Side-chain replacements in a nanobody against a DUF2147 protein

The target is a DUF2147 domain-containing protein from Hyphomicrobiales.

Target sequence: MRNMIIRALLMMFICASSGAQAQDAVAAMSGSWARGDGIARVRIAPCGAQVCAINTWIKGGVTDEKVGDRLVMDVKPKSASLLSGTAYDPQRKLSFNIDITVAANTLRTQGCVIGRILCKDMSWSRIR

Starting nanobody, numbered sequentially along the chain: EVQLVESGGGLVQAGGSLRLSCVASGITSSLILMAWYRQPPGNERDWVATIVIIITNYADSVKGRFTVSRDNAKNTLYLQMNSLEPEDTATYYCWDLLDRIWGQGTLVTVSS

The two are predicted to dock like this:
């Protein structure tokens, strides 16, 4: 009887963990972030079934990005801290694969075109 | 350092055509991930087209009239502009998305 109760709780945790993992990962990546190149600050939030990053600040003199520019991400949790999927840049009609590693105050992103041949890595710091 | 140099701009009558060139010099990644932008007088720089290897995408205002191509042997990106209108008047820039490098720009003026 004690072993069946433990197994039932584990099954309930596994099911809840799938839903909780998805909510936790999206919630953890939500908020305001500074891009590690010093050029942009963004707000990340759910946008319908997807996740959007919107530029909230752009360094003076930068002309390839603007405040209000949007990145639309269709990403799914692969673990508690890893999301993977696609990103779409509507400003340039550019689609790419994206992996996002989430920690409390840090994001690490890898965006790739042409499979994994042409990739760019970026670190992000949370803003309060 | 990589440098991008645009050329081929000039004055053209509405309905005419121009071919812009963007020549890369120095060590470059073969112009794989590139874009064309334009800056109309008194306005911000606007996206025109993107090329990823062979896949091209265009702003709606130029689709069907403008074509991007690449000549790897000459390290050159082209923008063929057909059916030009006065609204196409701008300084045109090529942009390396990976290295984040602008060219100096080439002025296109379309007279009515």

All structures and binding changes here come from a computational model that judges predicted interfaces, and none is measured.

The first step makes the replacement Y58I in the binder's CDR2, where Y58 hydrogen-bonds through its backbone to target K93. With Y58I, predicted binding holds steady. Isoleucine keeps the bond, which needs no particular side chain. The starting design remains the parent sequence, the best so far and the basis of the next step.

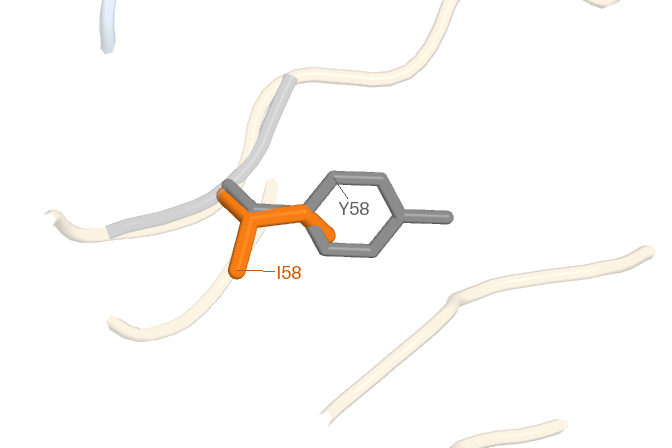
Y58I, with the old side chain gray and the new one orange; target residues, blue in other close-ups, are too distant to appear. Throughout, dashed lines are the polar contacts of just the one model drawn; the text follows the consensus of the predictions, so the two can differ.

The next step combines V52D, N57F and A59R in CDR2. V52 rests against target V113 and I114, N57 lies against target K93 and hydrogen-bonds to its backbone, and A59 has no steady partner. The predicted binding outlook is strongly negative. The model cannot place this variant reliably. A charge beside two hydrophobic residues is a plausible cost, although the three effects cannot be separated.

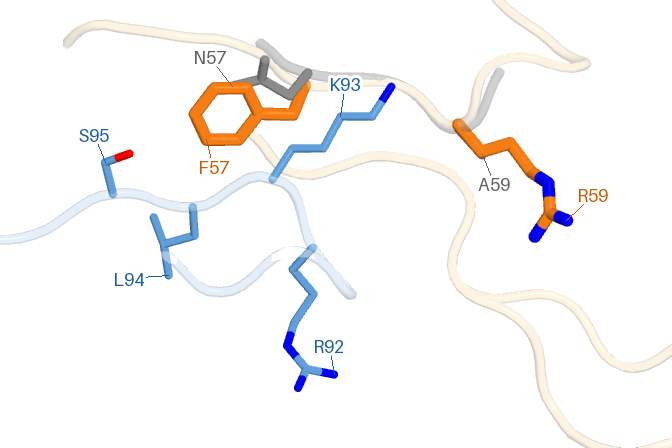
N57F and A59R, laid onto the parent pose beside target R92, K93, L94 and S95.

In CDR1, I32Q puts an amide in place of an isoleucine that contacts target L118. Per the model, I32Q probably does not alter affinity. Glutamine only grazes L118, and binder W102 loses its contact with target T63, so neither contact seems decisive. The parent sequence is kept.

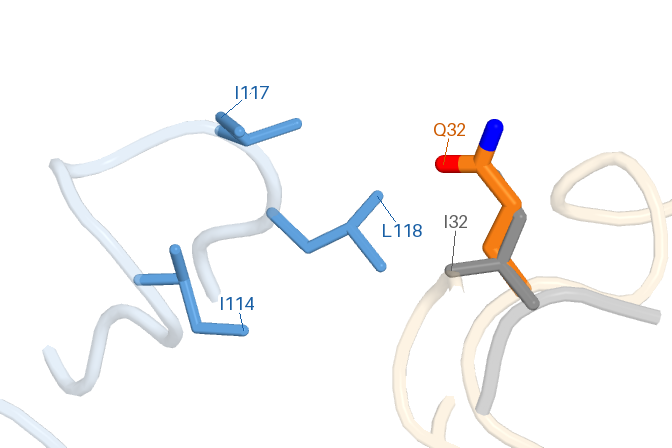
I32Q with target I114, I117 and L118.

L97F enlarges a CDR3 leucine that only brushes target R92 and L94. By the model's reckoning, the variant is a stronger binder than the parent sequence. F97 settles against R92, while binder W47 loses touch with target Q91. The flat ring probably offers the arginine more surface than leucine can. L97F is carried forward.

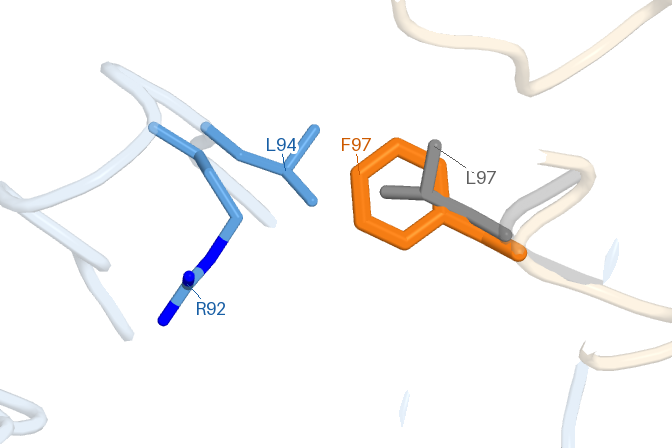
L97F with target R92 and L94.

T50D, N57R and W95S follow together. T50 and N57 hydrogen-bond to the target backbone at R92 and K93 respectively, and W95 lies against target D64. Under this variant, interaction is predicted to be strongly disfavoured. No dependable complex emerges. Disturbing two hydrogen bonds while removing a large ring may take away too much at once.

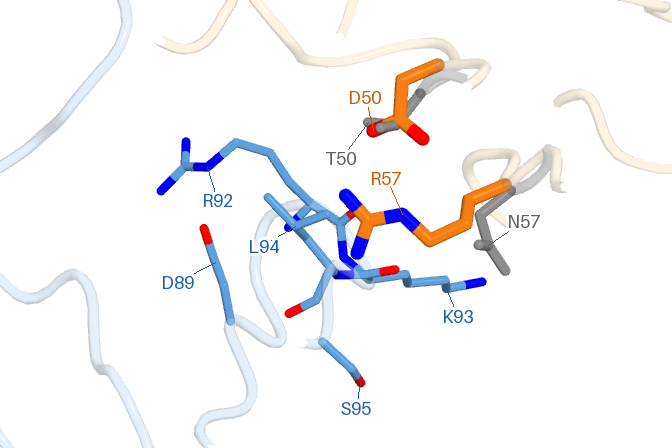
N57R and T50D, laid onto the parent pose beside target D89, R92, K93, L94 and S95.

The next step pairs N57L, at the asparagine bonded to target K93, with L98F, at a CDR3 leucine touching target L118. With this pair, predicted binding weakens sharply. The binder's position becomes uncertain. Leucine's side chain cannot hydrogen-bond, which may matter at position 57, but the larger ring at 98 could also contribute.

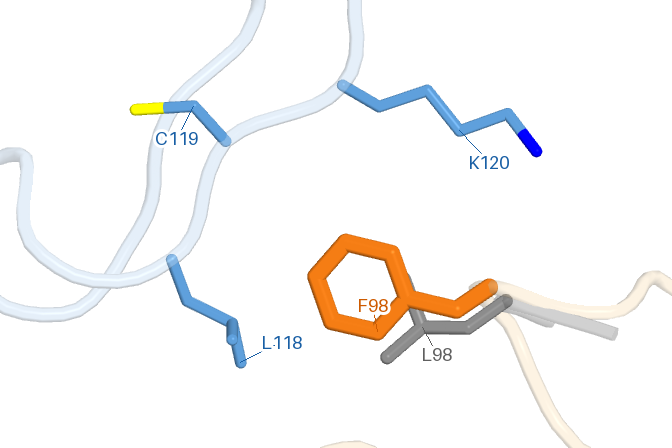
L98F with target L118, C119 and K120.

I32L, F97Y and R100H alter CDR1 and CDR3 together. I32 touches target L118, and F97 touches target R92. R100 forms salt bridges with target D64 and E65, contacts I39 and sits near the similarly charged R35. The computed binding outlook is strongly negative. L32 still meets L118, but Y97 leaves R92 and only skims target L94. H100 and the backbone of binder L98 both hydrogen-bond to target K120. Histidine is shorter than arginine and mostly uncharged, and these new bonds probably fail to repay the lost salt bridges and ring contact.

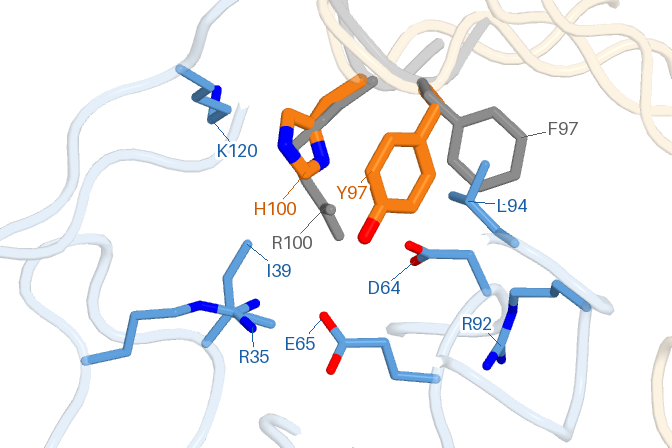
R100H and F97Y with target R35, I39, D64, E65, R92, L94 and K120.

I32P, N57G and R100L replace residues that meet, respectively, target L118, K93 and the acidic pair D64 and E65. Per the model, the combination probably lowers affinity greatly. It gives no trustworthy structure to inspect. Leucine cannot form salt bridges, and proline and glycine may change the shape or flexibility of their loops.

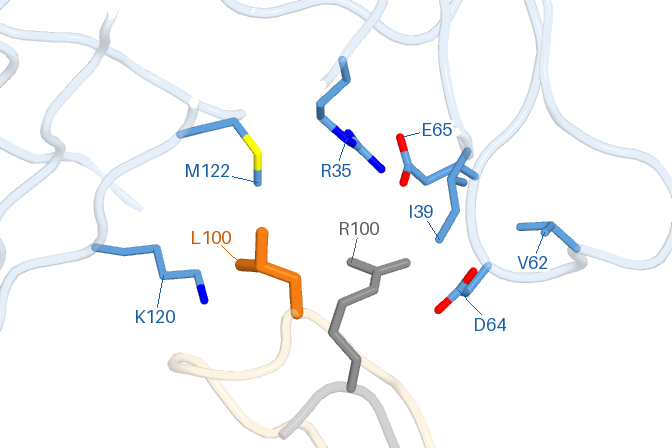
R100L with nearby target residues, including R35, I39, D64 and E65.

Next come I32A, L33F and V52T. I32 contacts target L118, its CDR1 neighbour L33 just reaches target L94, and V52 contacts target V113 and I114. By the model's reckoning, this variant is a far weaker binder than the parent sequence. Its binding arrangement is unresolved. A smaller residue at 32 and a more polar one at 52 may cover this hydrophobic patch poorly, while the effect of the new ring is unknown.

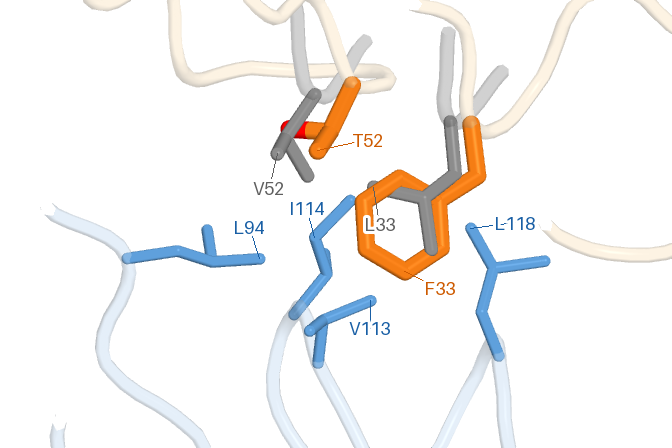
L33F and V52T with target L94, V113, I114 and L118.

I32R, I53T and Y58H change the isoleucines touching target L118 and I114 and the tyrosine whose backbone bonds to target K93. Under this variant, interaction is expected to be disfavoured. All three contacts persist, so they do not explain the decline. Polar side chains may simply be poorer partners for leucine and isoleucine.

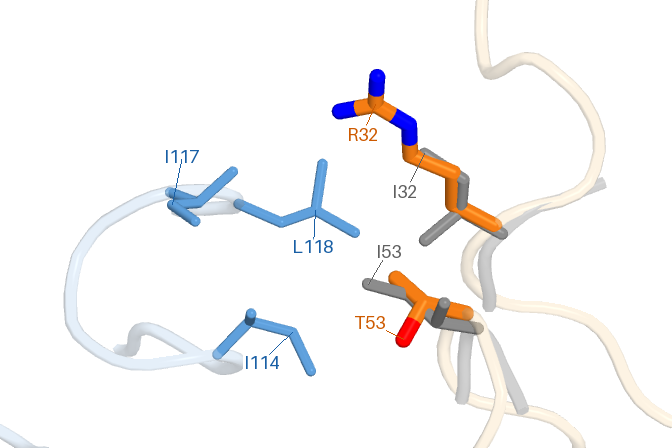
I32R and I53T with target I114, I117 and L118.

S30N changes a CDR1 serine with no steady target contact, and the accompanying N57L changes the asparagine bonded to target K93. With these replacements, predicted binding weakens greatly. The model finds no convincing placement. Suspicion falls on the loss of the asparagine's hydrogen bond in this parent sequence, although S30N is not tested separately.

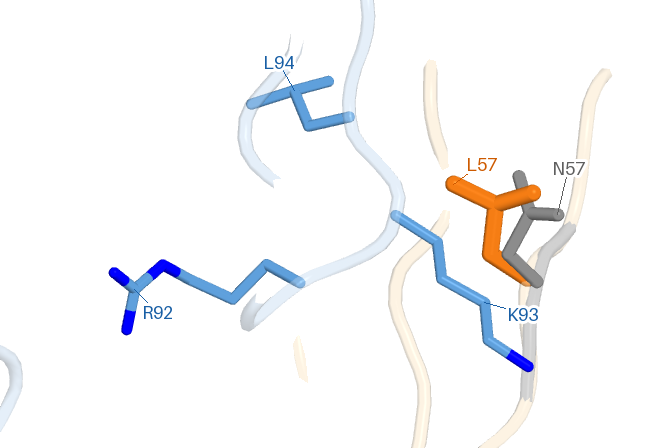
N57L, laid onto the parent pose beside target R92, K93 and L94.

I32L and L33W alter adjacent CDR1 residues, the first against target L118 and the second at the edge of target L94. The modelled binding outlook is likely negative. W33 reaches both L94 and L118, and binder I55 gains contact with target I114. However, L32 now only grazes L118, and binder L98 loses it. The bulky indole may gain its place at its neighbours' expense.

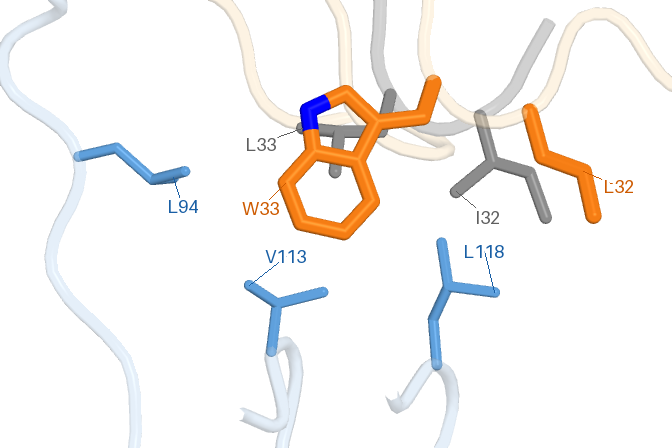
L33W and I32L with target L94, V113 and L118.

The next step combines L33W, F97E and L98F. In the parent sequence, L33 brushes target L94, F97 lies against target R92, and L98 touches target L118. Per the model, the combination probably boosts affinity. W33 spreads across target L94, V113, L118 and K120, and F98 meets L118 and K120. E97 forms a salt bridge with K120, despite lying near the target's acidic D64. Binder I55 gains target I114, while V52 loses target V113, Y58 its bond to target K93, and R100 its bridge to target E65.

Since L33W also appears in the preceding, weaker variant, its value probably depends on its neighbours. Here two rings and a carboxylate suit the hydrocarbon stem and charged tip of K120. All three replacements enter the parent sequence.

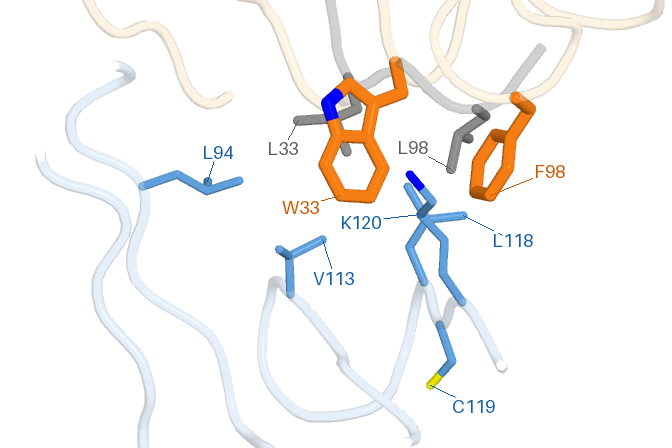
L33W and L98F with target L94, V113, L118, C119 and K120.

N57E and R100S are tried on this new background. N57 now only skirts target R92, K93 and L94, while R100, still near target R35, touches I39 and bridges to D64. By the model's reckoning, the variant is a much weaker binder than the parent sequence. E57 contacts K93 and binder Y58 regains its backbone bond there, but S100 holds nothing steadily. Losing the arginine is the likelier cause, perhaps because it also offsets the neighbouring negative charges of binder E97 and target D64.

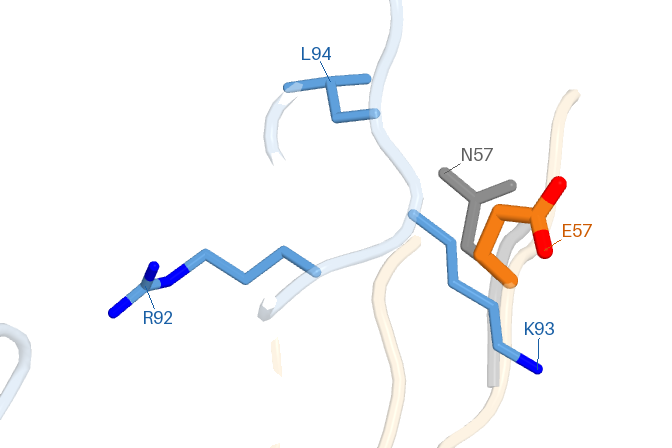
N57E with target R92, K93 and L94.

W33Y and F98I shrink two aromatic residues. Both meet target L118 and K120, and W33 also covers target L94 and V113. Under this variant, interaction is predicted to be disfavoured. Y33 retains only L118, and I98 has no lasting contact. Together the smaller side chains seem to leave too much of the target's strands uncovered.

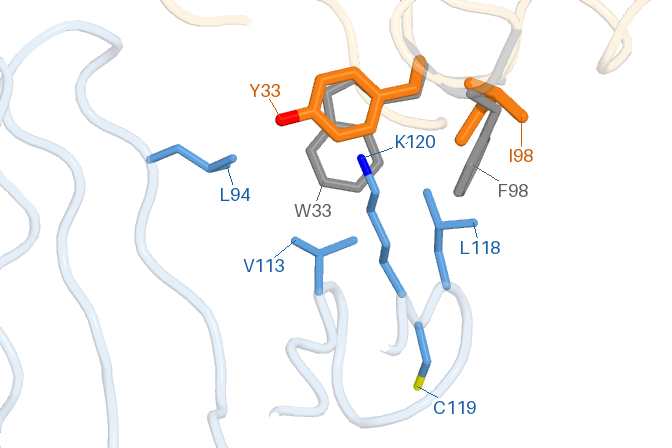
W33Y and F98I with target L94, V113, L118, C119 and K120.

L31P replaces a CDR1 leucine that makes no steady contact with the target. With L31P, computed binding holds steady. Proline makes none either, and the loop apparently tolerates its rigidity. The parent sequence is unchanged.

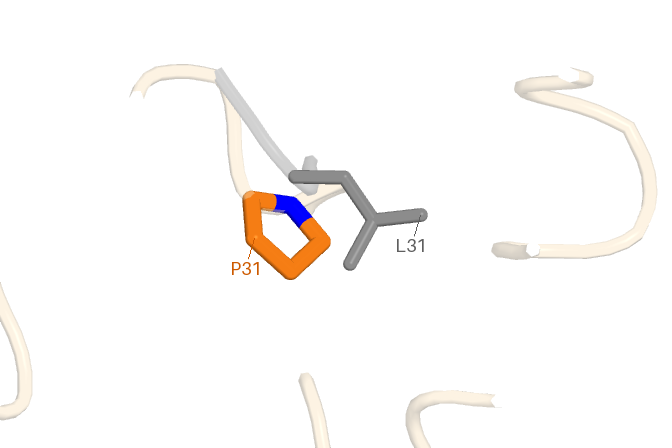
L31P, with no target residue near enough to be drawn.

N57L and F98I come next. N57 sits loosely beside target R92, K93 and L94, and F98 lies against target L118 and K120. The predicted binding outlook is likely positive. L57 rests on L94, I98 only brushes its two partners, and binder I53 gains contacts with target I117 and L118. Both earlier variants containing N57L come from a parent sequence in which the asparagine hydrogen-bonds to K93. With that bond already gone, leucine may add hydrophobic contact at little cost, although neither replacement is tested alone. Both are carried forward.

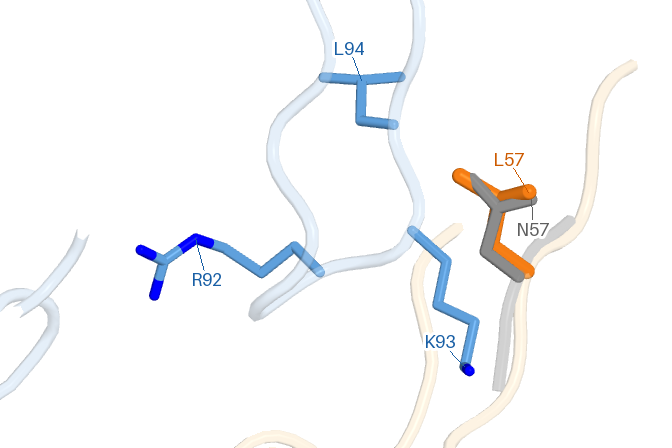
N57L with target R92, K93 and L94.

This variant is the best design overall. It differs from the start by L33W, N57L, L97E and L98I, and it is predicted to bind far better, through a confidently modelled interface.

Final sequence: EVQLVESGGGLVQAGGSLRLSCVASGITSSLIWMAWYRQPPGNERDWVATIVIIITLYADSVKGRFTVSRDNAKNTLYLQMNSLEPEDTATYYCWDEIDRIWGQGTLVTVSS

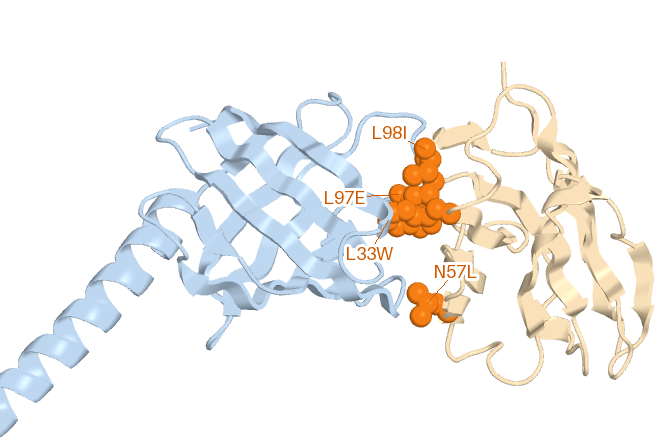
The final complex, with the target pale blue, the binder pale orange and the side chains that differ from the start as orange spheres.

The predictions favour a binder that covers the target's hydrophobic patch of L94, I114, I117 and L118 with nonpolar side chains: tryptophan at 33, leucine at 57 and isoleucines at 32, 53 and 55. Around the patch they favour complementary charges, with binder E97 at target K120, R100 at target D64, D60 at target K93, and E44 and D46 at target K66. The binder's aromatic Y37, W95 and W102 line the target loop at T63 and D64, and its W47 meets target R92 and K93, although none of these four is tested alone.

Positions 31, 32 and 58 each tolerate the single replacement tried. The predictions disfavour combinations that remove R100, put polar residues at 52 or 53, or replace N57 while it still hydrogen-bonds to the target. Positions 33, 57, 97 and 98 are best chosen together, because the side chain favoured at one appears to depend on what occupies the others.